The target is a Cache 3/Cache 2 fusion domain-containing protein from Pseudomonadota, and the sequence used here may be just one domain of it.

Target sequence: MKLNRALMLATLAVSASFAHAADPKATIADLDARLVKIGAARVDGTDTVAGKTVPAIFFGERKINNNFDVVDGIRKSHQATATVFVKDGDEFVRVSTNVLTPEGKRGVGTQLARNAAYESVSKGQQFCGPIDVLGTAFDACYNPIKDAGGKVIGASYIGHKK

Starting binder, a minibinder of 63 residues: MSAEEILDEIEKKLAKKNPKDAKEFKRLRKKLKKGGTKKEQERFAELLKEQGKNKEDFLHYFM

Co-folded model of the target and the binder:
């Protein structure tokens, strides 16, 4: 009879554990899970992004360059900024984002700054931590995007504005 | 106007009015594209504010 009380308490605790506030590691895990659900990451050919010719990054058969469905879903679900980059030589170029310019256009075609996040994703490693952009604080995560051979072909990003 | 066009106009105006600030603005603009220190980022935000700009409109340009 005593086992039933412990089981009931564990069940209630598990239910309560699913209610939580924003978490950048959970947010980027959701972004990456949405991408991987489409298919395997790969580069094939090139595409024009904001007037710049860059490699075209795909998940499965879906080209991510200039496609905003996934990153917009992250804004809706997590109230977070989100971006997908493609690697172009030593640069990571923004090809999909939910961040808008002052004119209301997608902030694509620019490169990731050569900061700690750049160094981590270049080595195939995650970066999570606070970042400061012009005195505005974000809790951010960046993940490398790797092809089937383990080559870094891009990066994913999310940020929660503090 | 795009963030880049606005920053270009600020540089042009500063070059005429306050050449020392224009040189600092241009240096920081270039440096922050590569990643700057917290002090450099706050200084650039201060220069934007002095030009009557909202730094929130430029975050994406430096991210």
């Amino acid at each position: 009879m005593k086992l039933n009380r412990a089981l009931m308490l564990a069940t209630l605790a598990v239910s309560a554990s699913f209610a939580h506030a924003a978490d950048p590691k959970a947010t980027i895990a959701d972004l990456d899970a949405r991408l991987v659900k489409i298919g395997a990451a790969r580069v094939d050919g090139t595409d024009t992004v904001a007037g710049k010719t860059v490699p075209a990054i795909f998940f499965g058969e879906r080209k991510i360059n200039n496609n905003f469905d996934v990153v917009d879903g992250i804004r809706k679900s997590h109230q977070a900024t989100a971006t997908v980059f493609v690697k172009d030589g030593d640069e990571f170029v923004r090809v999909s984002t939910n961040v808008l310019t002052p004119e209301g256009k997608r902030g694509v075609g620019t490169q990731l700054a050569r900061n700690a996040a750049y160094e981590s994703v270049s080595k195939g490693q995650q970066f999570c931590g606070p970042i400061d952009v012009l005195g505005t604080a974000f809790d951010a995560c960046y993940n490398p995007i790797k092809d089937a051979g383990g080559k870094v072909i891009g990066a994913s990003y999310i940020g929660h504005k503090k | 106007m795009s963030a880049e066009e606005i920053l270009d106009e600020i540089e042009k105006k500063l070059a005429k009015k306050n050449p020392k600030d224009a040189k600092e603005f241009k240096r920081l603009r270039k440096k922050l594209k590569k990643g700057g220190t917290k002090k450099e980022q706050e200084r650039f935000a201060e220069l934007l504010k002095e030009q009557g700009k909202n730094k929130e409109d430029f975050l994406h340009y430096f991210m």

The site spans strands and loops. The target's Val133, Leu134, Phe138 and Tyr157 offer nonpolar surface, a loop from Val99 to Glu103 lies nearby, and Arg94, Asp132 and Lys161 add charge. All structures and binding effects described here are computed, and none is measured. Every swap is made in the binder, and each variant is compared with the reference, the best design up to that point.

What happens if leucine 32 goes to phenylalanine and methionine 63 to arginine? Computed binding goes down sharply, and no reliable pose emerges. The binder's Leu32 only grazed the target's Leu134, but its Met63 lay against Val133, Phe138 and Tyr157. A charge may be unwelcome on that nonpolar patch, though either swap could be responsible.

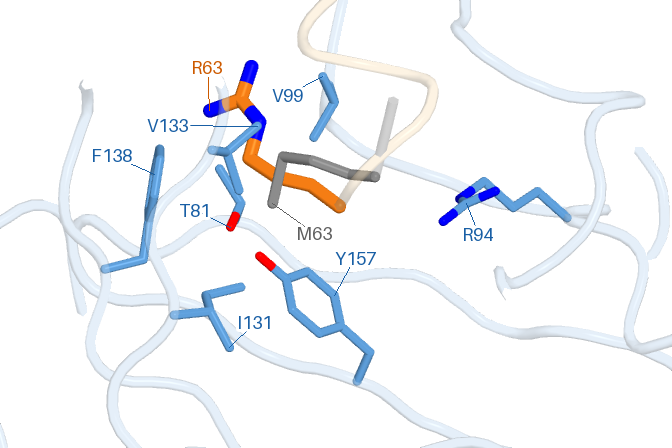
Methionine 63 to arginine near the target's Val133, Phe138 and Tyr157, with the old side chain gray, the new one orange and target residues blue. These views use one predicted model apiece and draw its polar contacts as dashes; the text counts only contacts that most of the models share.

How does changing lysine 33 to asparagine fare? The modelled interaction gets stronger. The lysine hardly reached the target's Ala113, whereas the asparagine forms a backbone-to-backbone hydrogen bond with Gln111. The binder's Ala3 also gains contact with the target's Pro102 and Glu103, and its Tyr61 bonds to Arg94, although its Leu59 leaves Thr136 and Phe138. A backbone bond needs no particular side chain, so the benefit may come from how the whole binder settles. This variant becomes the reference.

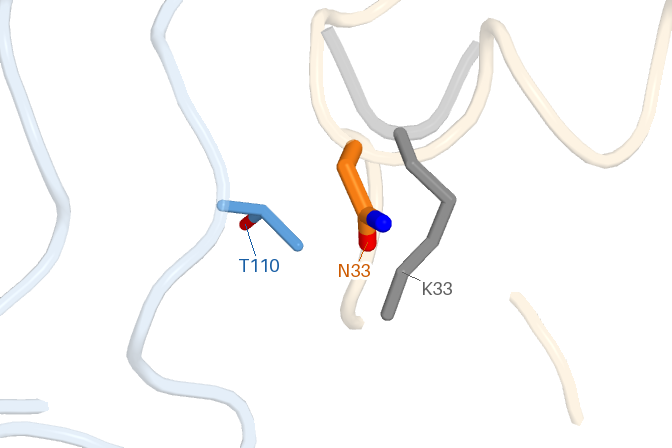
Lysine 33 to asparagine near the target's Thr110, with the old binder laid onto the new pose.

What about lysine 55 to histidine together with histidine 60 to methionine? This is expected to be a much weaker binder. Position 55 trades a hydrogen bond to the backbone of the target's Leu134 for one to Thr136, while position 60 moves from Thr101 toward Val99 and Arg94. The binder's Asn33 and Tyr61 lose their recently gained bonds, suggesting a shift in the pose that cannot be assigned to either swap.

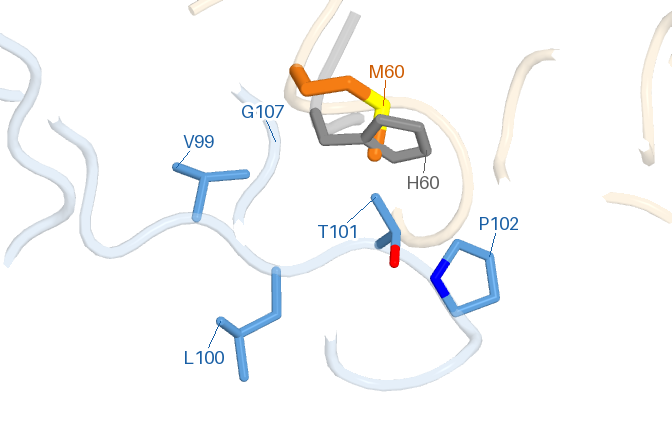
Histidine 60 to methionine beside the target's Val99, Thr101 and Gly107.

Suppose lysine 55 goes to arginine and phenylalanine 58 to threonine? The pair is expected to reduce affinity greatly, and the binder's placement becomes uncertain. Arginine keeps the charge, but its broad tip may fit poorly where lysine bonded to the target's Leu134. The binder's Phe58 scarcely met that leucine, so any cost of removing its ring may lie within the binder's own fold.

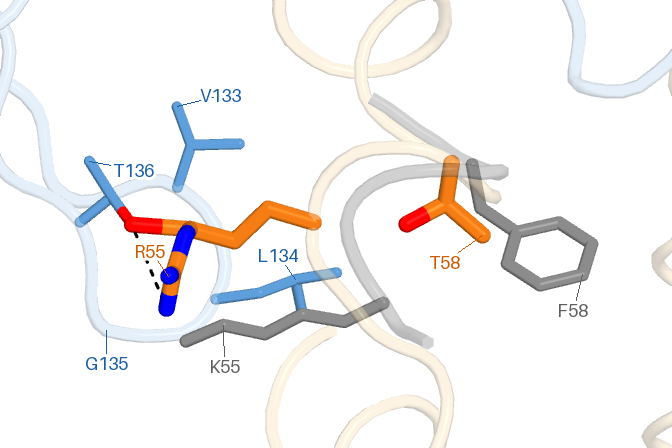
Lysine 55 to arginine and phenylalanine 58 to threonine by the target's Val133, Leu134 and Thr136.

What does changing phenylalanine 62 to tyrosine do? Computed binding drops steeply, with no dependable pose. The phenylalanine rested on the target's Val133 and Leu134 while its backbone bonded to Arg94. Tyrosine adds only a hydroxyl, which suggests that this spot has little tolerance for extra size or polarity.

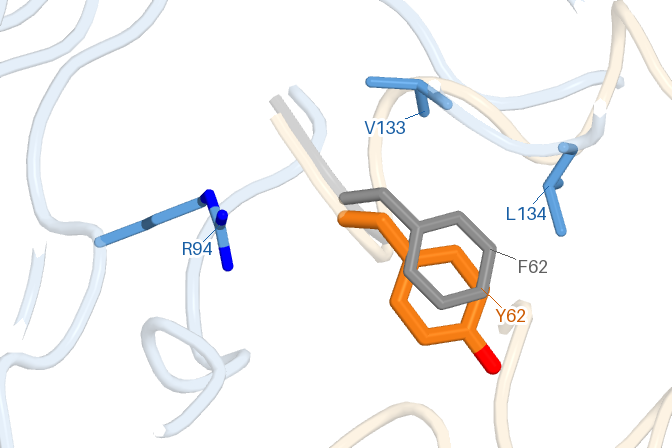
Phenylalanine 62 to tyrosine with the target's Arg94, Val133 and Leu134.

And if leucine 59 goes to histidine? The modelled interaction gets much stronger. In the reference, leucine covered the target's Val133 and Leu134, and histidine extends that coverage to Thr136 and Phe138. A backbone bond to the target's Arg94 also passes from the binder's Phe62 to its Met63. A compact, partly polar ring plausibly suits this mix of hydrocarbon and polar groups. The swap is kept in the new reference.

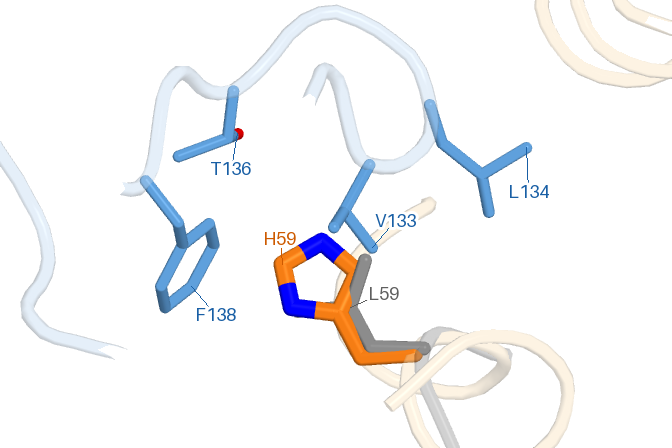
Leucine 59 to histidine among the target's Val133, Leu134, Thr136 and Phe138.

What comes of returning asparagine 33 to lysine while changing methionine 63 to glutamine? Computed binding goes down a long way. Lysine retains the backbone bond with the target's Gln111, and glutamine keeps methionine's contacts while adding hydrogen bonds to Thr81 and Tyr157. However, the binder's Ile6 leaves the target's Pro102, and its Phe44 leaves Leu134. The new bonds may not repay the cost of burying an amide, but undoing the earlier swap could also matter.

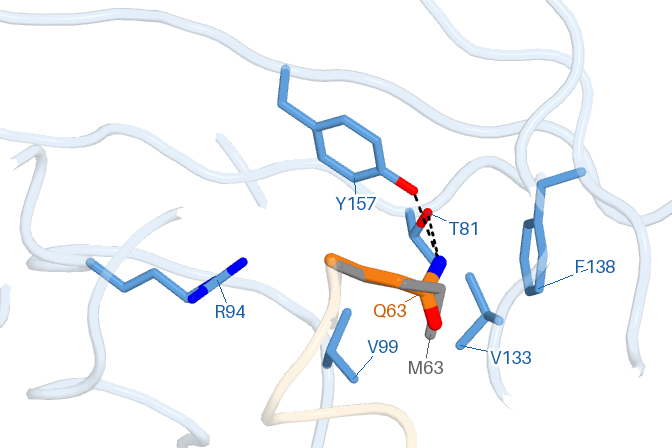
Methionine 63 to glutamine among the target's Thr81, Val133, Phe138 and Tyr157.

Does changing aspartate 57 to serine make a difference? It is expected to reduce affinity substantially. Both side chains touch the target's Pro102, so the local contact does not explain the result. Elsewhere, the binder's Phe44 parts from the target's Leu134 and its Met63 loses the bond to Arg94, hinting that aspartate helps position its helix.

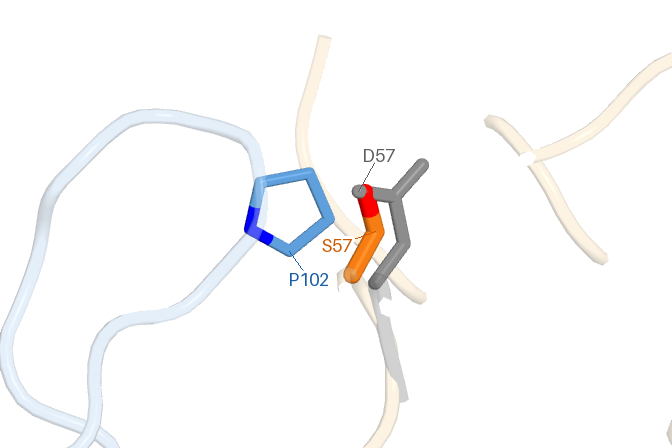
Aspartate 57 to serine next to the target's Pro102.

How does the binder respond to alanine 3 to glutamate plus isoleucine 6 to phenylalanine? The modelled interaction gets far weaker, and no trustworthy pose remains. Both original residues sat against the target's Pro102, and the alanine's backbone bonded to Glu103. Glutamate might repel that acidic residue, or phenylalanine might crowd the proline.

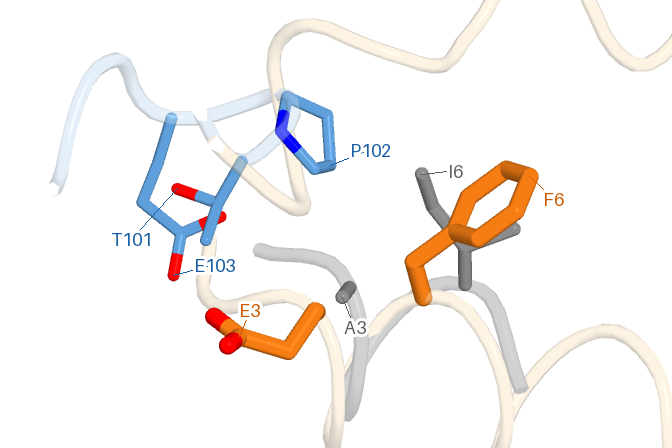
Alanine 3 to glutamate and isoleucine 6 to phenylalanine near the target's Pro102 and Glu103, with the variant laid onto the earlier design's pose.

What if glutamine 41 goes to isoleucine and lysine 55 to arginine? Computed binding falls heavily, leaving the pose unresolved. The glutamine only skimmed the target's Asp132 and Leu134, while the lysine bonded to the backbone of Leu134. Arginine at 55 has now appeared in two much weaker variants, which casts suspicion on it, although neither tests it alone.

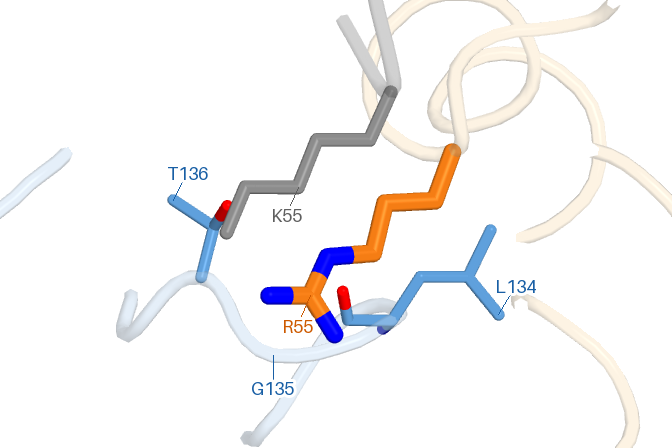
Lysine 55 to arginine beside the target's Leu134, Gly135 and Thr136.

Where does changing phenylalanine 62 to tryptophan lead? The variant is expected to be a far weaker binder. The larger ring still lies on the target's Val133 and Leu134, and the binder's Gln41 gains bonds to the backbone nearby. Yet the binder's Ser2 and Ala3 let go of the target's Glu103, and its Asn33 releases Gln111. Extra bulk may tilt the binder away from those more distant contacts.

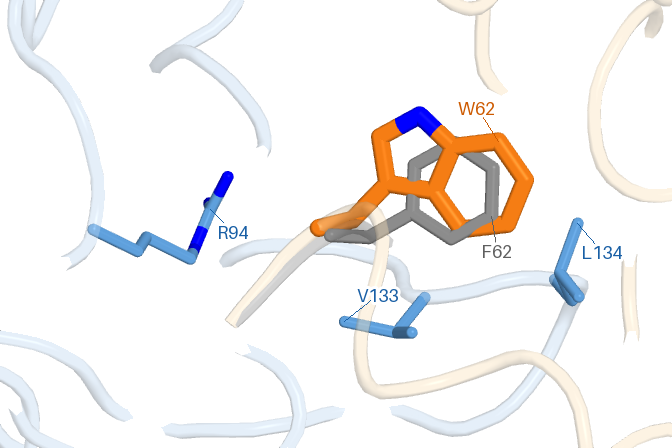
Phenylalanine 62 to tryptophan with the target's Arg94, Val133 and Leu134.

What is the effect of tyrosine 61 to glutamine? The modelled interaction weakens greatly. Tyrosine leaned on the target's Thr110 and bonded through its backbone to Arg94, whereas glutamine just brushes Arg94. The binder's Ser2 and Ala3 also lose contacts with the target's Pro102–Glu103 loop. The ring probably acts as a brace that a flexible amide cannot replace.

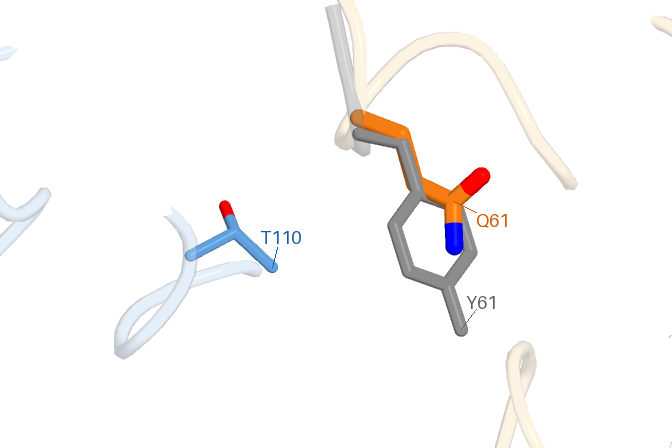
Tyrosine 61 to glutamine near the target's Thr110.

What follows from methionine 1 to isoleucine combined with serine 2 to phenylalanine? Computed binding goes down markedly, and the model cannot place the binder with confidence. The methionine made only glancing contact with the target's Pro102 and Glu103, while serine sat against Glu103. A large nonpolar ring may suit that charged neighbour poorly, though the two swaps are not separated.

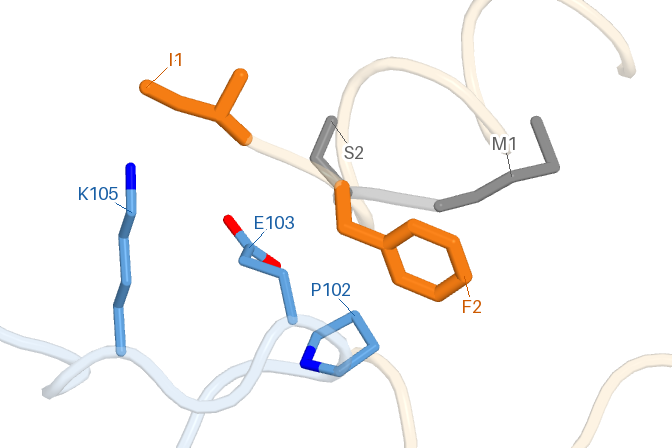
Methionine 1 to isoleucine and serine 2 to phenylalanine near the target's Pro102, Glu103 and Lys105, with the variant laid onto the earlier design's pose.

How about isoleucine 6 to aspartate? This swap is expected to cut affinity sharply, and it yields no credible pose. Isoleucine offered hydrocarbon surface to the ring of the target's Pro102. Aspartate is short and charged, so it likely gives up that packing and may also unsettle the binder's first helix.

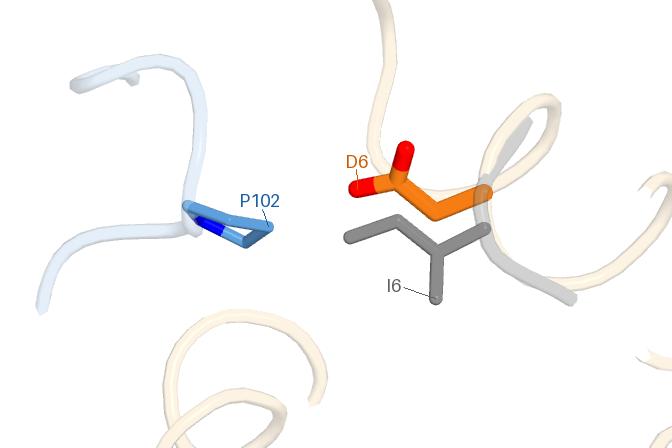
Isoleucine 6 to aspartate by the target's Pro102, with the variant laid onto the earlier design's pose.

What results from asparagine 33 to methionine along with histidine 59 to tyrosine? The modelled interaction gets much weaker. Tyrosine meets the same target residues as histidine and adds a hydrogen bond to Thr136. Methionine touches the target's Ala113, and its backbone bonds with Arg114 in place of Gln111. Meanwhile the binder's Ser2 and Ala3 lose their hold on the target's Pro102–Glu103 loop, so one or both swaps appear to displace the binder.

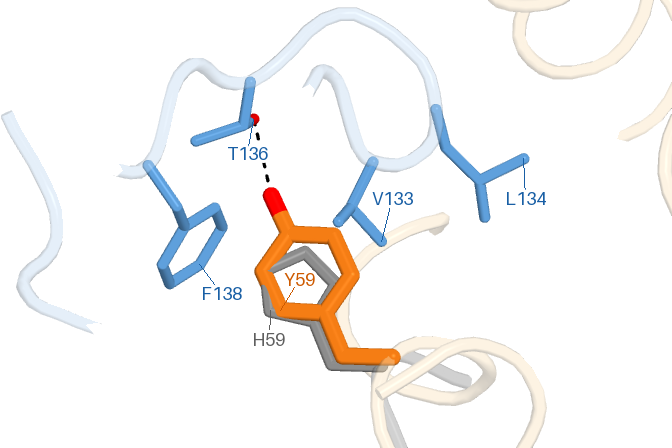
Histidine 59 to tyrosine among the target's Val133, Leu134, Thr136 and Phe138.

Suppose alanine 3 goes to asparagine and phenylalanine 62 to tyrosine? A much weaker binder is expected. Position 3 leaves the target's Pro102 and Glu103 for Thr110, and position 62 keeps Leu134 but loses Val133. The binder's Met63 also drops its bond to the target's Arg94. This agrees with the earlier result for tyrosine alone, so the share due to asparagine is unclear.

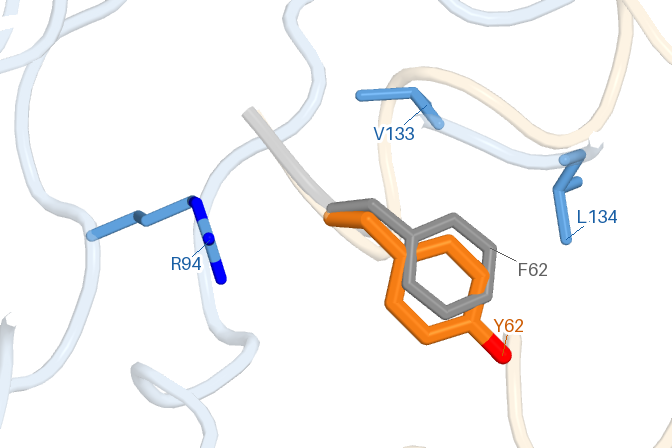
Phenylalanine 62 to tyrosine alongside the target's Arg94, Val133 and Leu134.

What do lysine 55 to threonine and histidine 60 to phenylalanine do together? Computed binding goes up by a wide margin. Threonine preserves both the packing on the target's Leu134 and the hydrogen bond to its backbone. Phenylalanine keeps contact with the target's Thr101 and Gly107 and adds Pro102, while the binder's Phe62 regains its bond to Arg94. A shorter, less mobile bonding partner may help, as may an aromatic face against proline, but neither can take the credit alone. Both swaps enter the reference.

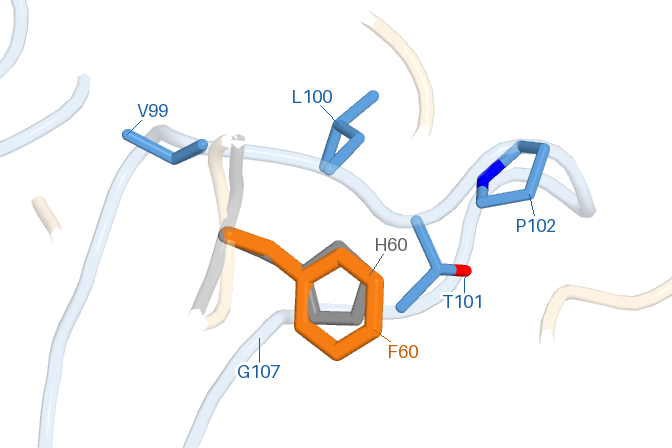
Histidine 60 to phenylalanine beside the target's Thr101, Pro102 and Gly107.

What happens when glycine 36 goes to leucine? Computed binding stays about the same. Either residue only grazes the target's Ala113, so the added side chain finds little to grip. Elsewhere, the binder's Gln41 gains contact with the target's Leu134, while its contacts with Glu103 and its Phe62 bond to Arg94 are lost. These changes may roughly cancel, and the reference keeps glycine.

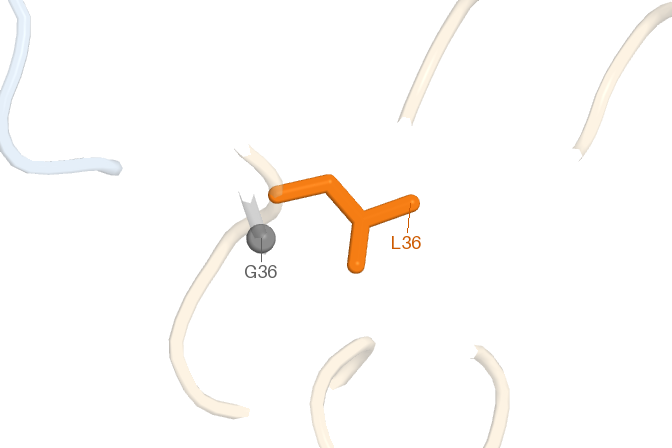
Glycine 36 to leucine, with no target residue close enough to be drawn.

The best design overall carries lysine 33 to asparagine, lysine 55 to threonine, leucine 59 to histidine and histidine 60 to phenylalanine. It is expected to be a much stronger binder than the starting design, and its interface is predicted with confidence.

Final sequence: MSAEEILDEIEKKLAKKNPKDAKEFKRLRKKLNKGGTKKEQERFAELLKEQGKNTEDFHFYFM

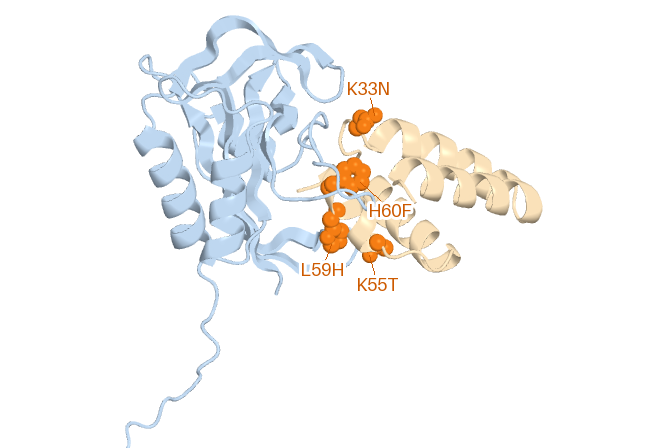
The whole final complex, with the target pale blue, the binder pale orange and side chains that differ from the start as orange spheres.

The predictions favor a binder whose last helix and tail carry the interface. Around the target's Val133 and Leu134, they prefer histidine at binder position 59, phenylalanine at 62 and a residue at 55 that bonds to the Leu134 backbone, with threonine there in the best design. The binder's Phe44 and Ala45 also cover that leucine. Its flexible, nonpolar Met63 lies on the target's Phe138 and Tyr157, and the backbone of binder residues 61 to 63 engages Arg94.

Around the target's Pro102, the predictions favor phenylalanine at binder position 60, aspartate at 57, isoleucine at 6 and small residues at 2 and 3. Tyrosine at 61 and asparagine at 33 are preferred toward the target's Thr110 and Gln111. The binder's Lys38 and Glu56 form salt bridges with the target's Asp132 and Lys161, though no swap tests their value.

The clearest things to avoid are a larger ring at 62, aspartate at 6, serine at 57 and glutamine at 61. Arginine at 55 and polar or charged residues at 63 are suspect on the evidence of paired swaps only. Above all, the predictions favor holding the target's Leu134 region and Pro102 loop together, since several variants that add hydrogen bonds while loosening one of these are expected to bind much more weakly.